The binder covers a largely helical surface of a DUF6673 domain-containing protein from Clostridium. Nonpolar side chains line much of this surface, with polar groups among them and a short loop at one end. The structures and binding effects described here all come from computation, and none has been measured.

Target sequence: MIINGVELKDLDILDLEVAEKYEKALKSVENISKKVQGMTIVESIKTQCNVIFKVFNDLFGEGTDKEVFGDKVNLMTCLKAFEELVSQVNTPNSEMKKMLDKYSSNRATRRSKK

Starting binder sequence: QKKSSSSSSSETYQLVINVLLPFLYYLFKGMSPRRAIRKAAREFGLSEEAEEELERMVEEIVQ

The two are predicted to dock like this:
């Protein structure tokens, strides 16, 4: 998958180990989201970016945050990368999409039997 | 205590920045973007002005 213009390995969300890491990562985001209320701009940027760095490192391995973001701590860059990650994780891969399209077509032809 | 919009805009921007990650969390839990914006705005007590600014930033993220 491509995140912030950087190629990372694909994540198979149907693999239990991957799904567990992803769920844990989302829970970390939820916990941090409650803590940012009332923070200064500086603390908010650090806190949100750091949880996003940890998400990438937990899912793809240590050092992934440096690979994707370099030394830059930019909130919009981190949030866009996080949105790209989740959007691509939740998008069916080409094999699953072919299977879903096949079932949709088959259902359309069945209604005439009654 | 004069009212310049620049001080008010800075506080609005700070409040909206604090809501971006909560918004993304709700979006990832399966809410539509509109519902996620509204839920995050209500949870953080955003004004209508701040909610409009959140909408603009969200469009930048999701595009």
């Amino acid at each position: 998958m491509i995140i912030n213009g950087v190629e990372l390995k694909d994540l198979d969300i149907l693999d239990l180990e991957v799904a567990e890491k992803y769920e844990k990562a989302l829970k970390s985001v939820e916990n941090i989201s409650k803590k940012v209320q009332g923070m200064t701009i500086v603390e908010s940027i650090k806190t949100q970016c750091n949880v996003i760095f940890k998400v990438f490192n937990d899912l793809f391995g240590e050092g992934t945050d440096k690979e994707v973001f370099g030394d830059k701590v930019n909130l919009m860059t981190c949030l866009k990368a996080f949105e790209e990650l989740v959007s691509q994780v939740n998008t069916p891969n080409s094999e699953m999409k072919k299977m879903l399209d096949k079932y949709s077509s088959n259902r359309a032809t069945r209604r005439s039997k009654k | 205590q004069k009212k310049s919009s620049s001080s008010s805009s800075s506080e609005t921007y700070q409040l909206v920045i604090n809501v971006l990650l909560p918004f993304l969390y709700y979006l990832f839990k399966g809410m539509s973007p509109r519902r996620a914006i509204r839920k995050a705005a209500r949870e953080f007590g955003l004004s209508e002005e701040a909610e409009e600014e959140l909408e603009r930033m969200v469009e930048e993220i999701v595009q």

The binder's first helix lies along this surface. Its Gln14 and Asn18 hydrogen-bond to the target's backbone around the Met39 loop, while its Leu21, Leu24 and Phe28 meet the target's Phe82 and neighbouring residues. From the third helix, binder Glu60 and Ile61 reach target Met76 and Lys80. Each variant is made from, and compared with, the best design so far, called the template. Replacements are always in the binder.

## Variant 1: positions 17 and 21

Once Ile17 to Leu and Leu21 to Ile are in place, the binder is predicted to hold the target much more loosely. In the template, Ile17 touches target Leu75, and Leu21 rests against target Val29, Gln48 and Phe82. The variant has no reliable modelled placement. Both replacements keep the side chain's size but move its branch, so shape may matter at one site or both.

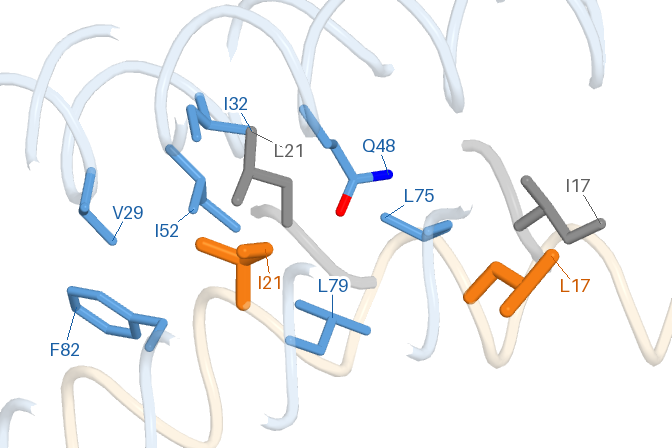
Leu21 to Ile and Ile17 to Leu near target Val29, Gln48, Leu75 and Phe82, with old side chains gray, new ones orange and target residues blue. Only one of the repeated predictions is pictured each time, with dashes for its possible hydrogen bonds; only those that persist from model to model count as bonds in the text.

## Variant 2: position 21

The Leu21 to Val variant shows far poorer predicted binding, and its position on the target is uncertain. Valine is shorter than leucine and branches beside the backbone, so it probably cannot fill the space between target Val29, Gln48 and Phe82.

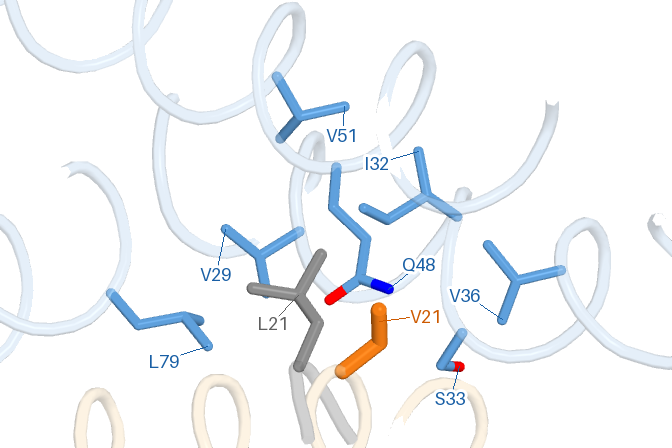
Leu21 to Val among target Val29, Ile32, Gln48 and Val51.

## Variant 3: position 22

The computed affinity conferred by Pro22 to Ser trails the template's by a wide margin. Pro22 touches only target Ser33, and the serine variant yields no dependable complex. So modest a contact hardly explains the loss. Proline often bends a helix, and that shape may help the binder fit.

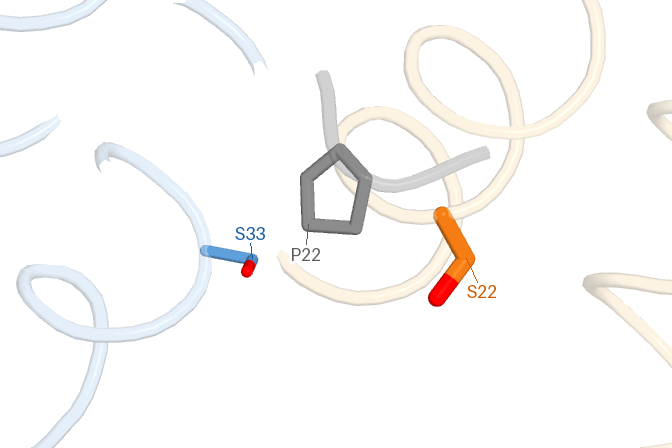
Pro22 to Ser beside target Ser33.

## Variant 4: positions 20 and 62

If Leu20 to Tyr and Val62 to Ala go ahead, the template is expected to remain the better binder. Leu20 lies against target Leu79, while Val62 only grazes target Glu83. Tyrosine may be too bulky for its site, but without a trustworthy model of the complex, neither replacement can be singled out.

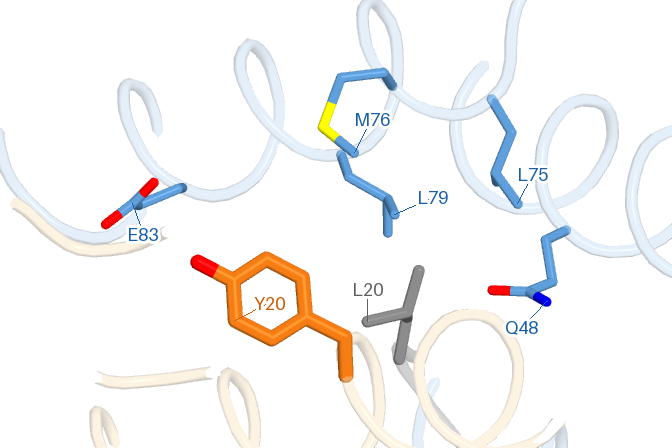
Leu20 to Tyr near target Leu75, Met76 and Leu79.

## Variant 5: position 28

For Phe28 to Met, the prediction is an improvement. Phenylalanine touches target Leu26, Phe82 and Val86. Methionine gives up Val86, keeps the others, and reaches target Tyr22, Ala25 and Val29. Its flexible, unbranched chain seems to enter this nonpolar pocket more fully than a rigid ring can. Met28 joins the template.

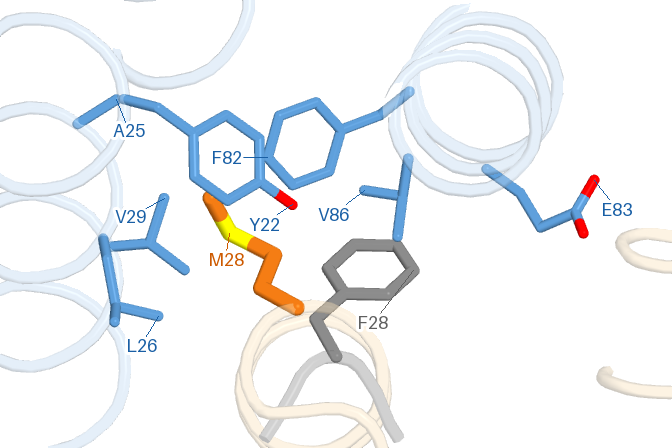
Phe28 to Met among target Tyr22, Ala25, Leu26, Val29 and Phe82.

## Variant 6: position 21

With Leu21 to Asn in place, modelled binding is much looser, and no convincing arrangement emerges. The template's leucine now sits among target Val29, Ile32, Ser33, Gln48 and Val51. Asparagine has a similar outline, but burying its polar amide in these mostly nonpolar surroundings is probably costly.

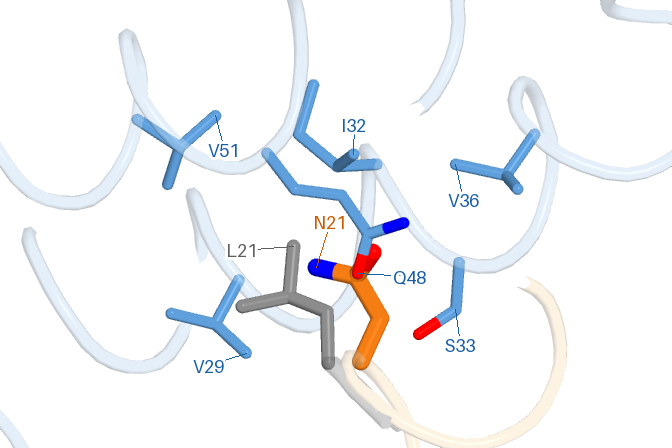
Leu21 to Asn near target Val29, Ile32, Gln48 and Val51.

## Variant 7: positions 17 and 28

The variant combining Ile17 to Gln with Met28 to Trp shows far poorer computed binding and cannot be placed with confidence. Ile17 hydrogen-bonds to target Gln48 through its backbone, which glutamine could also do in principle. Tryptophan may overfill the pocket between target Tyr22 and Phe82, though either replacement could be responsible.

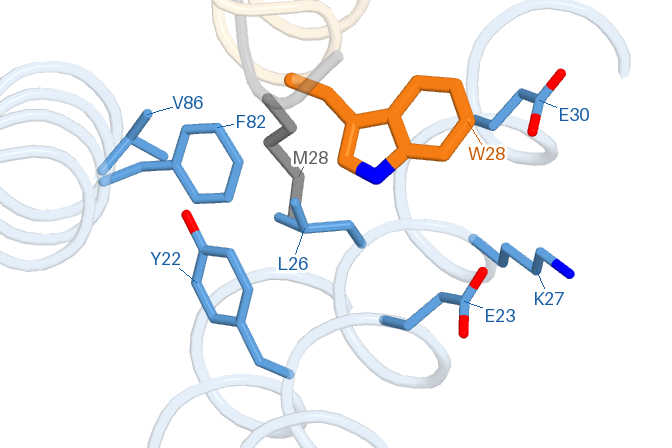
Met28 to Trp near target Tyr22, Leu26 and Phe82.

## Variant 8: positions 13 and 25

The predicted affinity conferred by Tyr13 to Glu and Tyr25 to Phe exceeds the template's. Glu13 settles against target Ile41, which the tyrosine only brushes. Phe25 stays against target Leu26 and Glu30 but loses contact with Val29 and, lacking a hydroxyl, the hydrogen bond to Glu30. That bond is evidently dispensable. Nearby, binder Leu24 gains target Ile52, while Leu21 shifts from target Val29 toward Val36. The credit cannot be divided, and both replacements are carried forward.

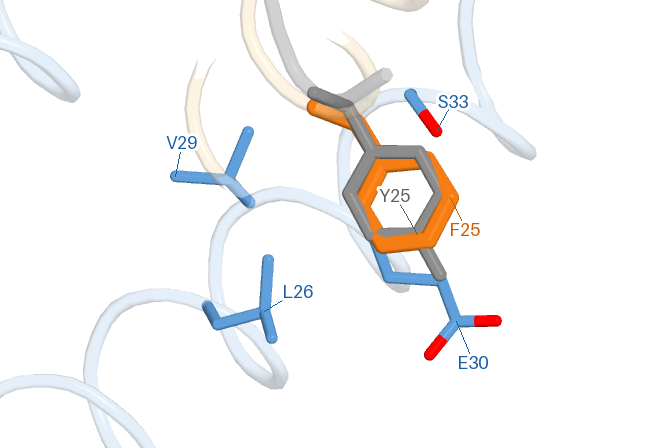
Tyr25 to Phe beside target Leu26, Val29 and Glu30.

## Variant 9: positions 14 and 28

If Gln14 to Met and Met28 to His go ahead, the template is predicted to be by far the better binder. The variant finds no clear placement. Methionine cannot reproduce Gln14's side-chain hydrogen bond to the backbone of target Met39, and histidine brings a polar ring to the nonpolar pocket by target Phe82. Either could hurt.

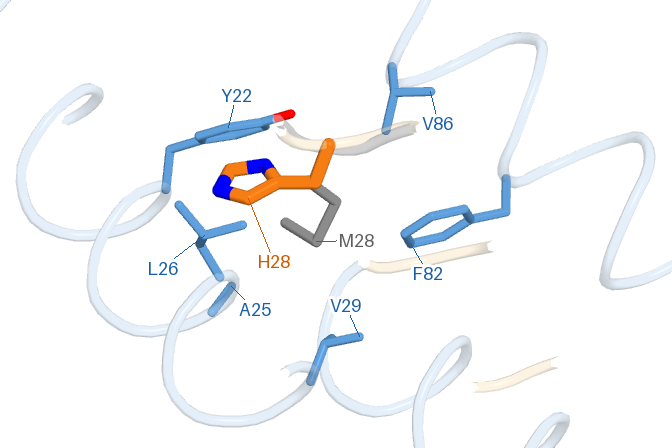
Met28 to His near target Tyr22, Leu26 and Phe82, with the variant laid onto the earlier design's pose.

## Variant 10: positions 21 and 57

For Leu21 to Met together with Met57 to Leu, the computed result is an improvement. Met21 keeps leucine's contacts with target Ile32, Ser33, Val36 and Gln48, and trades Met39 and Thr47 for Val51. Binder Asn18 also gains hydrogen bonds to target Val36 and Gln37. Position 57 only skims target Met76 before and after, so the long, pliable Met21 is the likelier contributor, although it is not tested alone. Both enter the template.

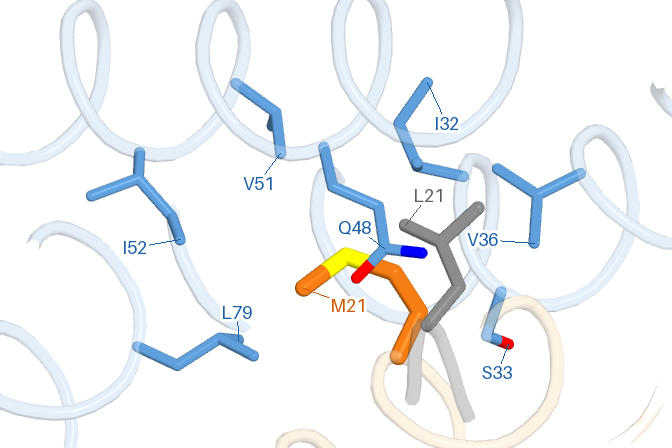
Leu21 to Met among target Ile32, Val36, Gln48 and Val51.

## Variant 11: position 3

Once Lys3 to Asn is introduced, the binder is expected to bind about as before. Neither side chain makes a lasting contact from this loop position, which fits the neutral result. Binder Gln14 picks up a contact with target Met39, but the template stays unchanged.

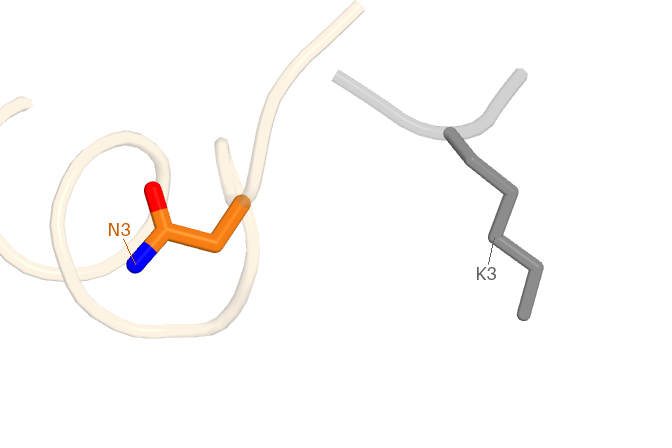
Lys3 to Asn, with the old binder laid onto the new pose and no target residue close enough to draw.

## Variant 12: positions 18, 25, 27 and 61

The variant carrying Asn18 to His, Phe25 to Lys, Leu27 to Ala and Ile61 to Gln shows much poorer predicted binding, with no credible complex. In the template, Asn18 hydrogen-bonds to target Val36, Gln37, Met39 and Ser44, and Leu27's backbone bonds to target Asn90. Phe25 covers target Leu26, and Ile61 covers target Met76 and Leu79. Disturbing a polar network while making nonpolar contacts polar offers several possible causes.

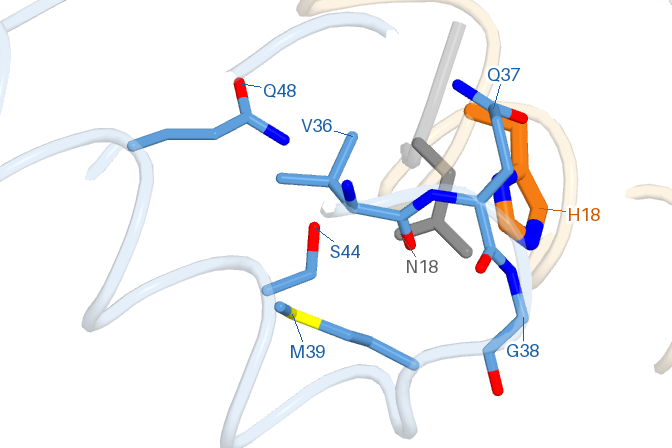
Asn18 to His near target Val36, Met39 and Ser44, with the variant laid onto the earlier design's pose.

## Variant 13: positions 24, 35, 60 and 62

The modelled affinity conferred by Leu24 to Ile, Arg35 to Gln, Glu60 to Trp and Val62 to Tyr falls far short of the template's. Ile24 still touches target Leu79 and Phe82, and position 35 stays clear of the target. Trp60 loses the salt bridge to target Lys80, Tyr62 adds a hydrogen bond to target Glu83, and binder Ile61 slips off Leu79. These mixed shifts do not clearly explain so large a drop.

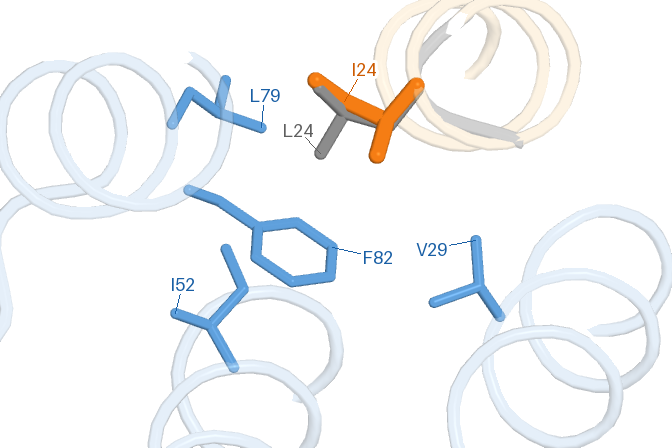
Leu24 to Ile near target Leu79 and Phe82.

## Variant 14: positions 22 and 48

If Pro22 to Lys and Glu48 to Gly go ahead, the template is predicted to keep the advantage. Lys22 still touches target Ser33, and binder position 48 has no stable contact in either form. Elsewhere, binder Asn18 loses target Gln37 and the salt bridge to target Lys80 breaks, although binder Leu24 and Leu27 gain contacts. Removing proline or placing flexible glycine in the third helix may alter how the binder sits.

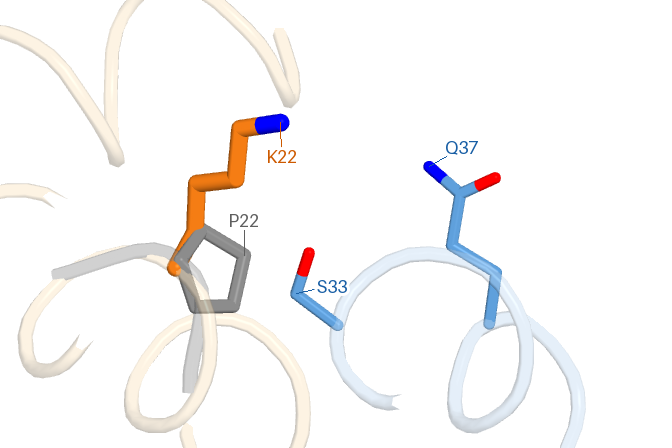
Pro22 to Lys near target Ser33 and Gln37.

## Variant 15: positions 18 and 60

For Asn18 to Gln with Glu60 to Tyr, the prediction is a large setback. Gln18 still touches target Val36 and Gln37 but makes none of asparagine's hydrogen bonds. One extra methylene probably carries the amide out of position. Tyr60 stays on target Met76 but cannot form the salt bridge to Lys80, so it may share in the loss.

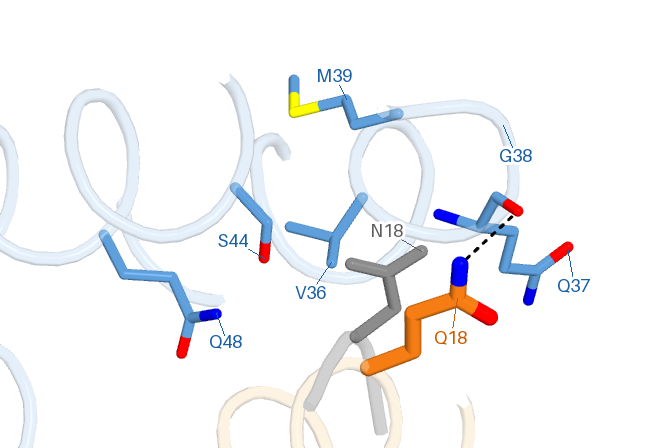
Asn18 to Gln near target Val36, Gln37, Met39 and Ser44.

## Variant 16: positions 19, 28, 44 and 60

Once Val19 to Phe, Met28 to Leu, Phe44 to Tyr and Glu60 to Thr are made, predicted binding is much looser and the placement is unresolved. Val19 and Phe44 both border target Gln37, where larger groups could crowd the loop. Branched leucine may fit Met28's pocket poorly, and threonine removes the charge facing target Lys80. Their effects cannot be separated.

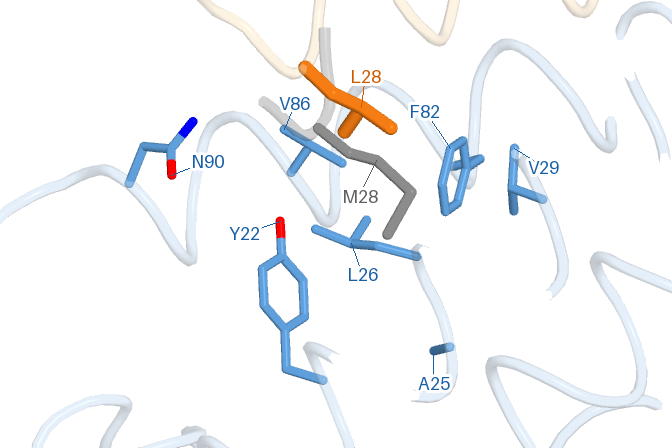
Met28 to Leu among target Tyr22, Leu26, Val29 and Phe82.

## Variant 17: positions 2, 23, 24 and 55

The variant with Lys2 to Asn, Phe23 to Trp, Leu24 to Ala and Glu55 to Arg shows better computed binding. Positions 2 and 55 make no regular contact, and Trp23 just reaches target Glu83. Ala24 keeps target Phe82 but lets go of Leu79. Meanwhile, binder Leu27 gains target Glu83, Ile61 gains target Lys80, and Met28's backbone bonds to target Tyr22, while Glu60's salt bridge disappears. The small alanine may let the helix settle closer, but no replacement is isolated. All four pass into the template.

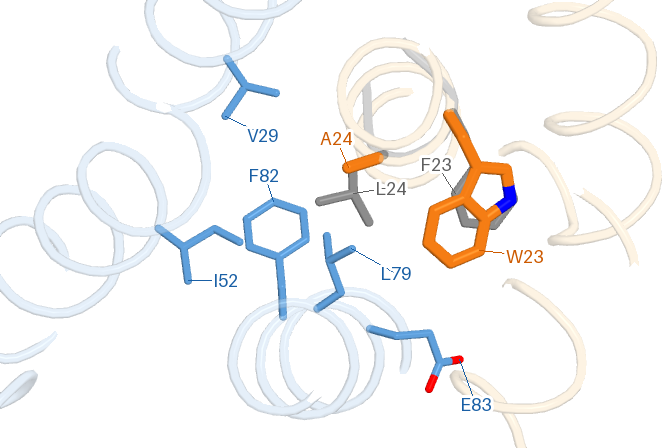
Leu24 to Ala and Phe23 to Trp near target Leu79, Phe82 and Glu83.

## Variant 18: positions 22 and 61

The expected affinity conferred by Pro22 to Gln and Ile61 to Gln lies far below the template's, and the modelled complex is unreliable. Position 22 again loses its proline beside target Ser33. Ile61 spans target Met76, Leu79, Lys80 and Glu83, a patch that polar glutamine probably covers less well. Both may contribute.

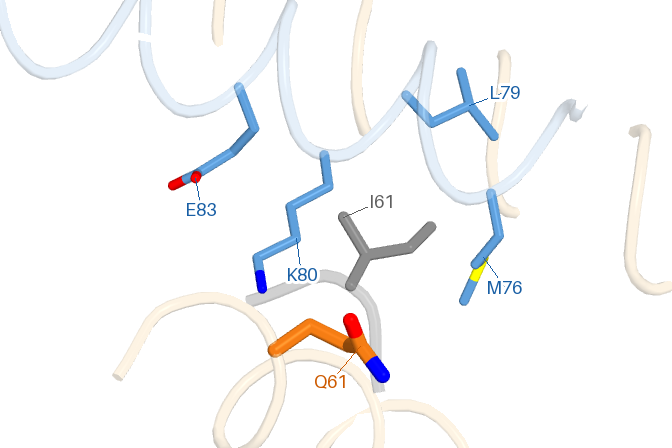
Ile61 to Gln near target Met76, Leu79, Lys80 and Glu83.

## Variant 19: position 22

If Pro22 to Ala goes ahead, the template is predicted to bind far better than the variant. Alanine scarcely reaches target Ser33, and binder Asn18, a helical turn away, loses its hydrogen bonds to target Val36 and Gln37. Since alanine readily forms helices, this suggests that proline's particular geometry helps present Asn18 to the loop.

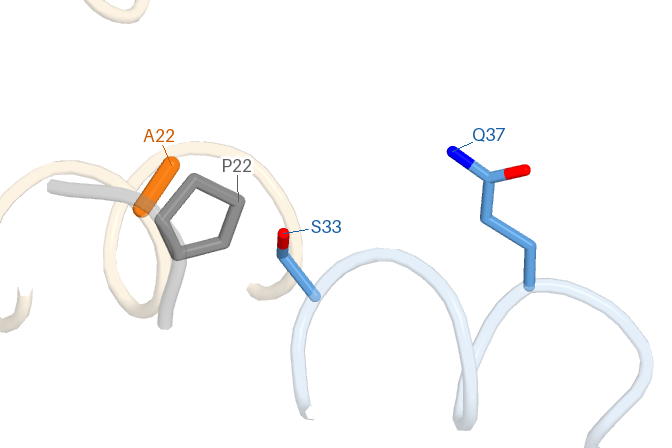
Pro22 to Ala near target Ser33 and Gln37.

## What the target asks of a binder

The best design overall is variant 17, which has a confidently modelled interface and is predicted to bind far better than the starting design.

Final binder sequence: QNKSSSSSSSETEQLVINVLMPWAFYLMKGMSPRRAIRKAAREFGLSEEAEEELRRLVEEIVQ

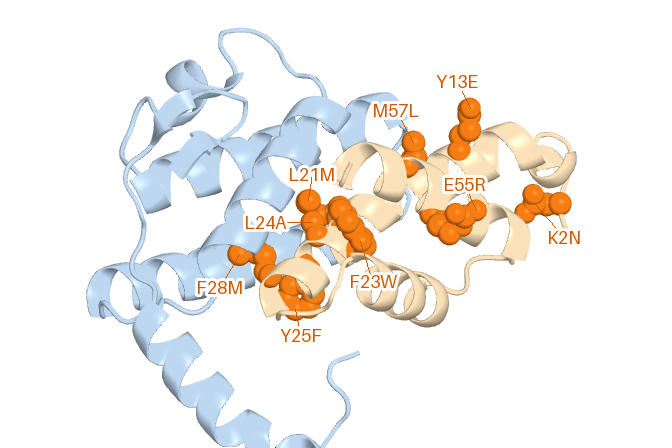
The final complex, with the target pale blue, the binder pale orange and side chains that differ from the start as orange spheres.

The predictions favor an interface carried by the binder's first helix, with flexible, nonpolar methionines at two sites. Met21 fits by target Ile32 and Val51, and Met28 fits between target Tyr22 and Phe82. At the target's Met39 loop, they favor keeping the hydrogen-bonding amides of Gln14 and Asn18, with Pro22 apparently supporting the geometry. Binder Ile17, Leu20, Phe25 and Ile61 supply the surrounding nonpolar cover, although the evidence for each comes from combined replacements. Position 24 can be small, and neither the hydrogen bond to target Glu30 nor the salt bridge to target Lys80 appears essential.

The clearest things to avoid, by these predictions, are a short or polar side chain at binder position 21 and the loss of Pro22. Variants that alter Asn18, put glutamine at 61, or exchange Met28 for tryptophan, histidine or leucine also fare badly, though always alongside other replacements.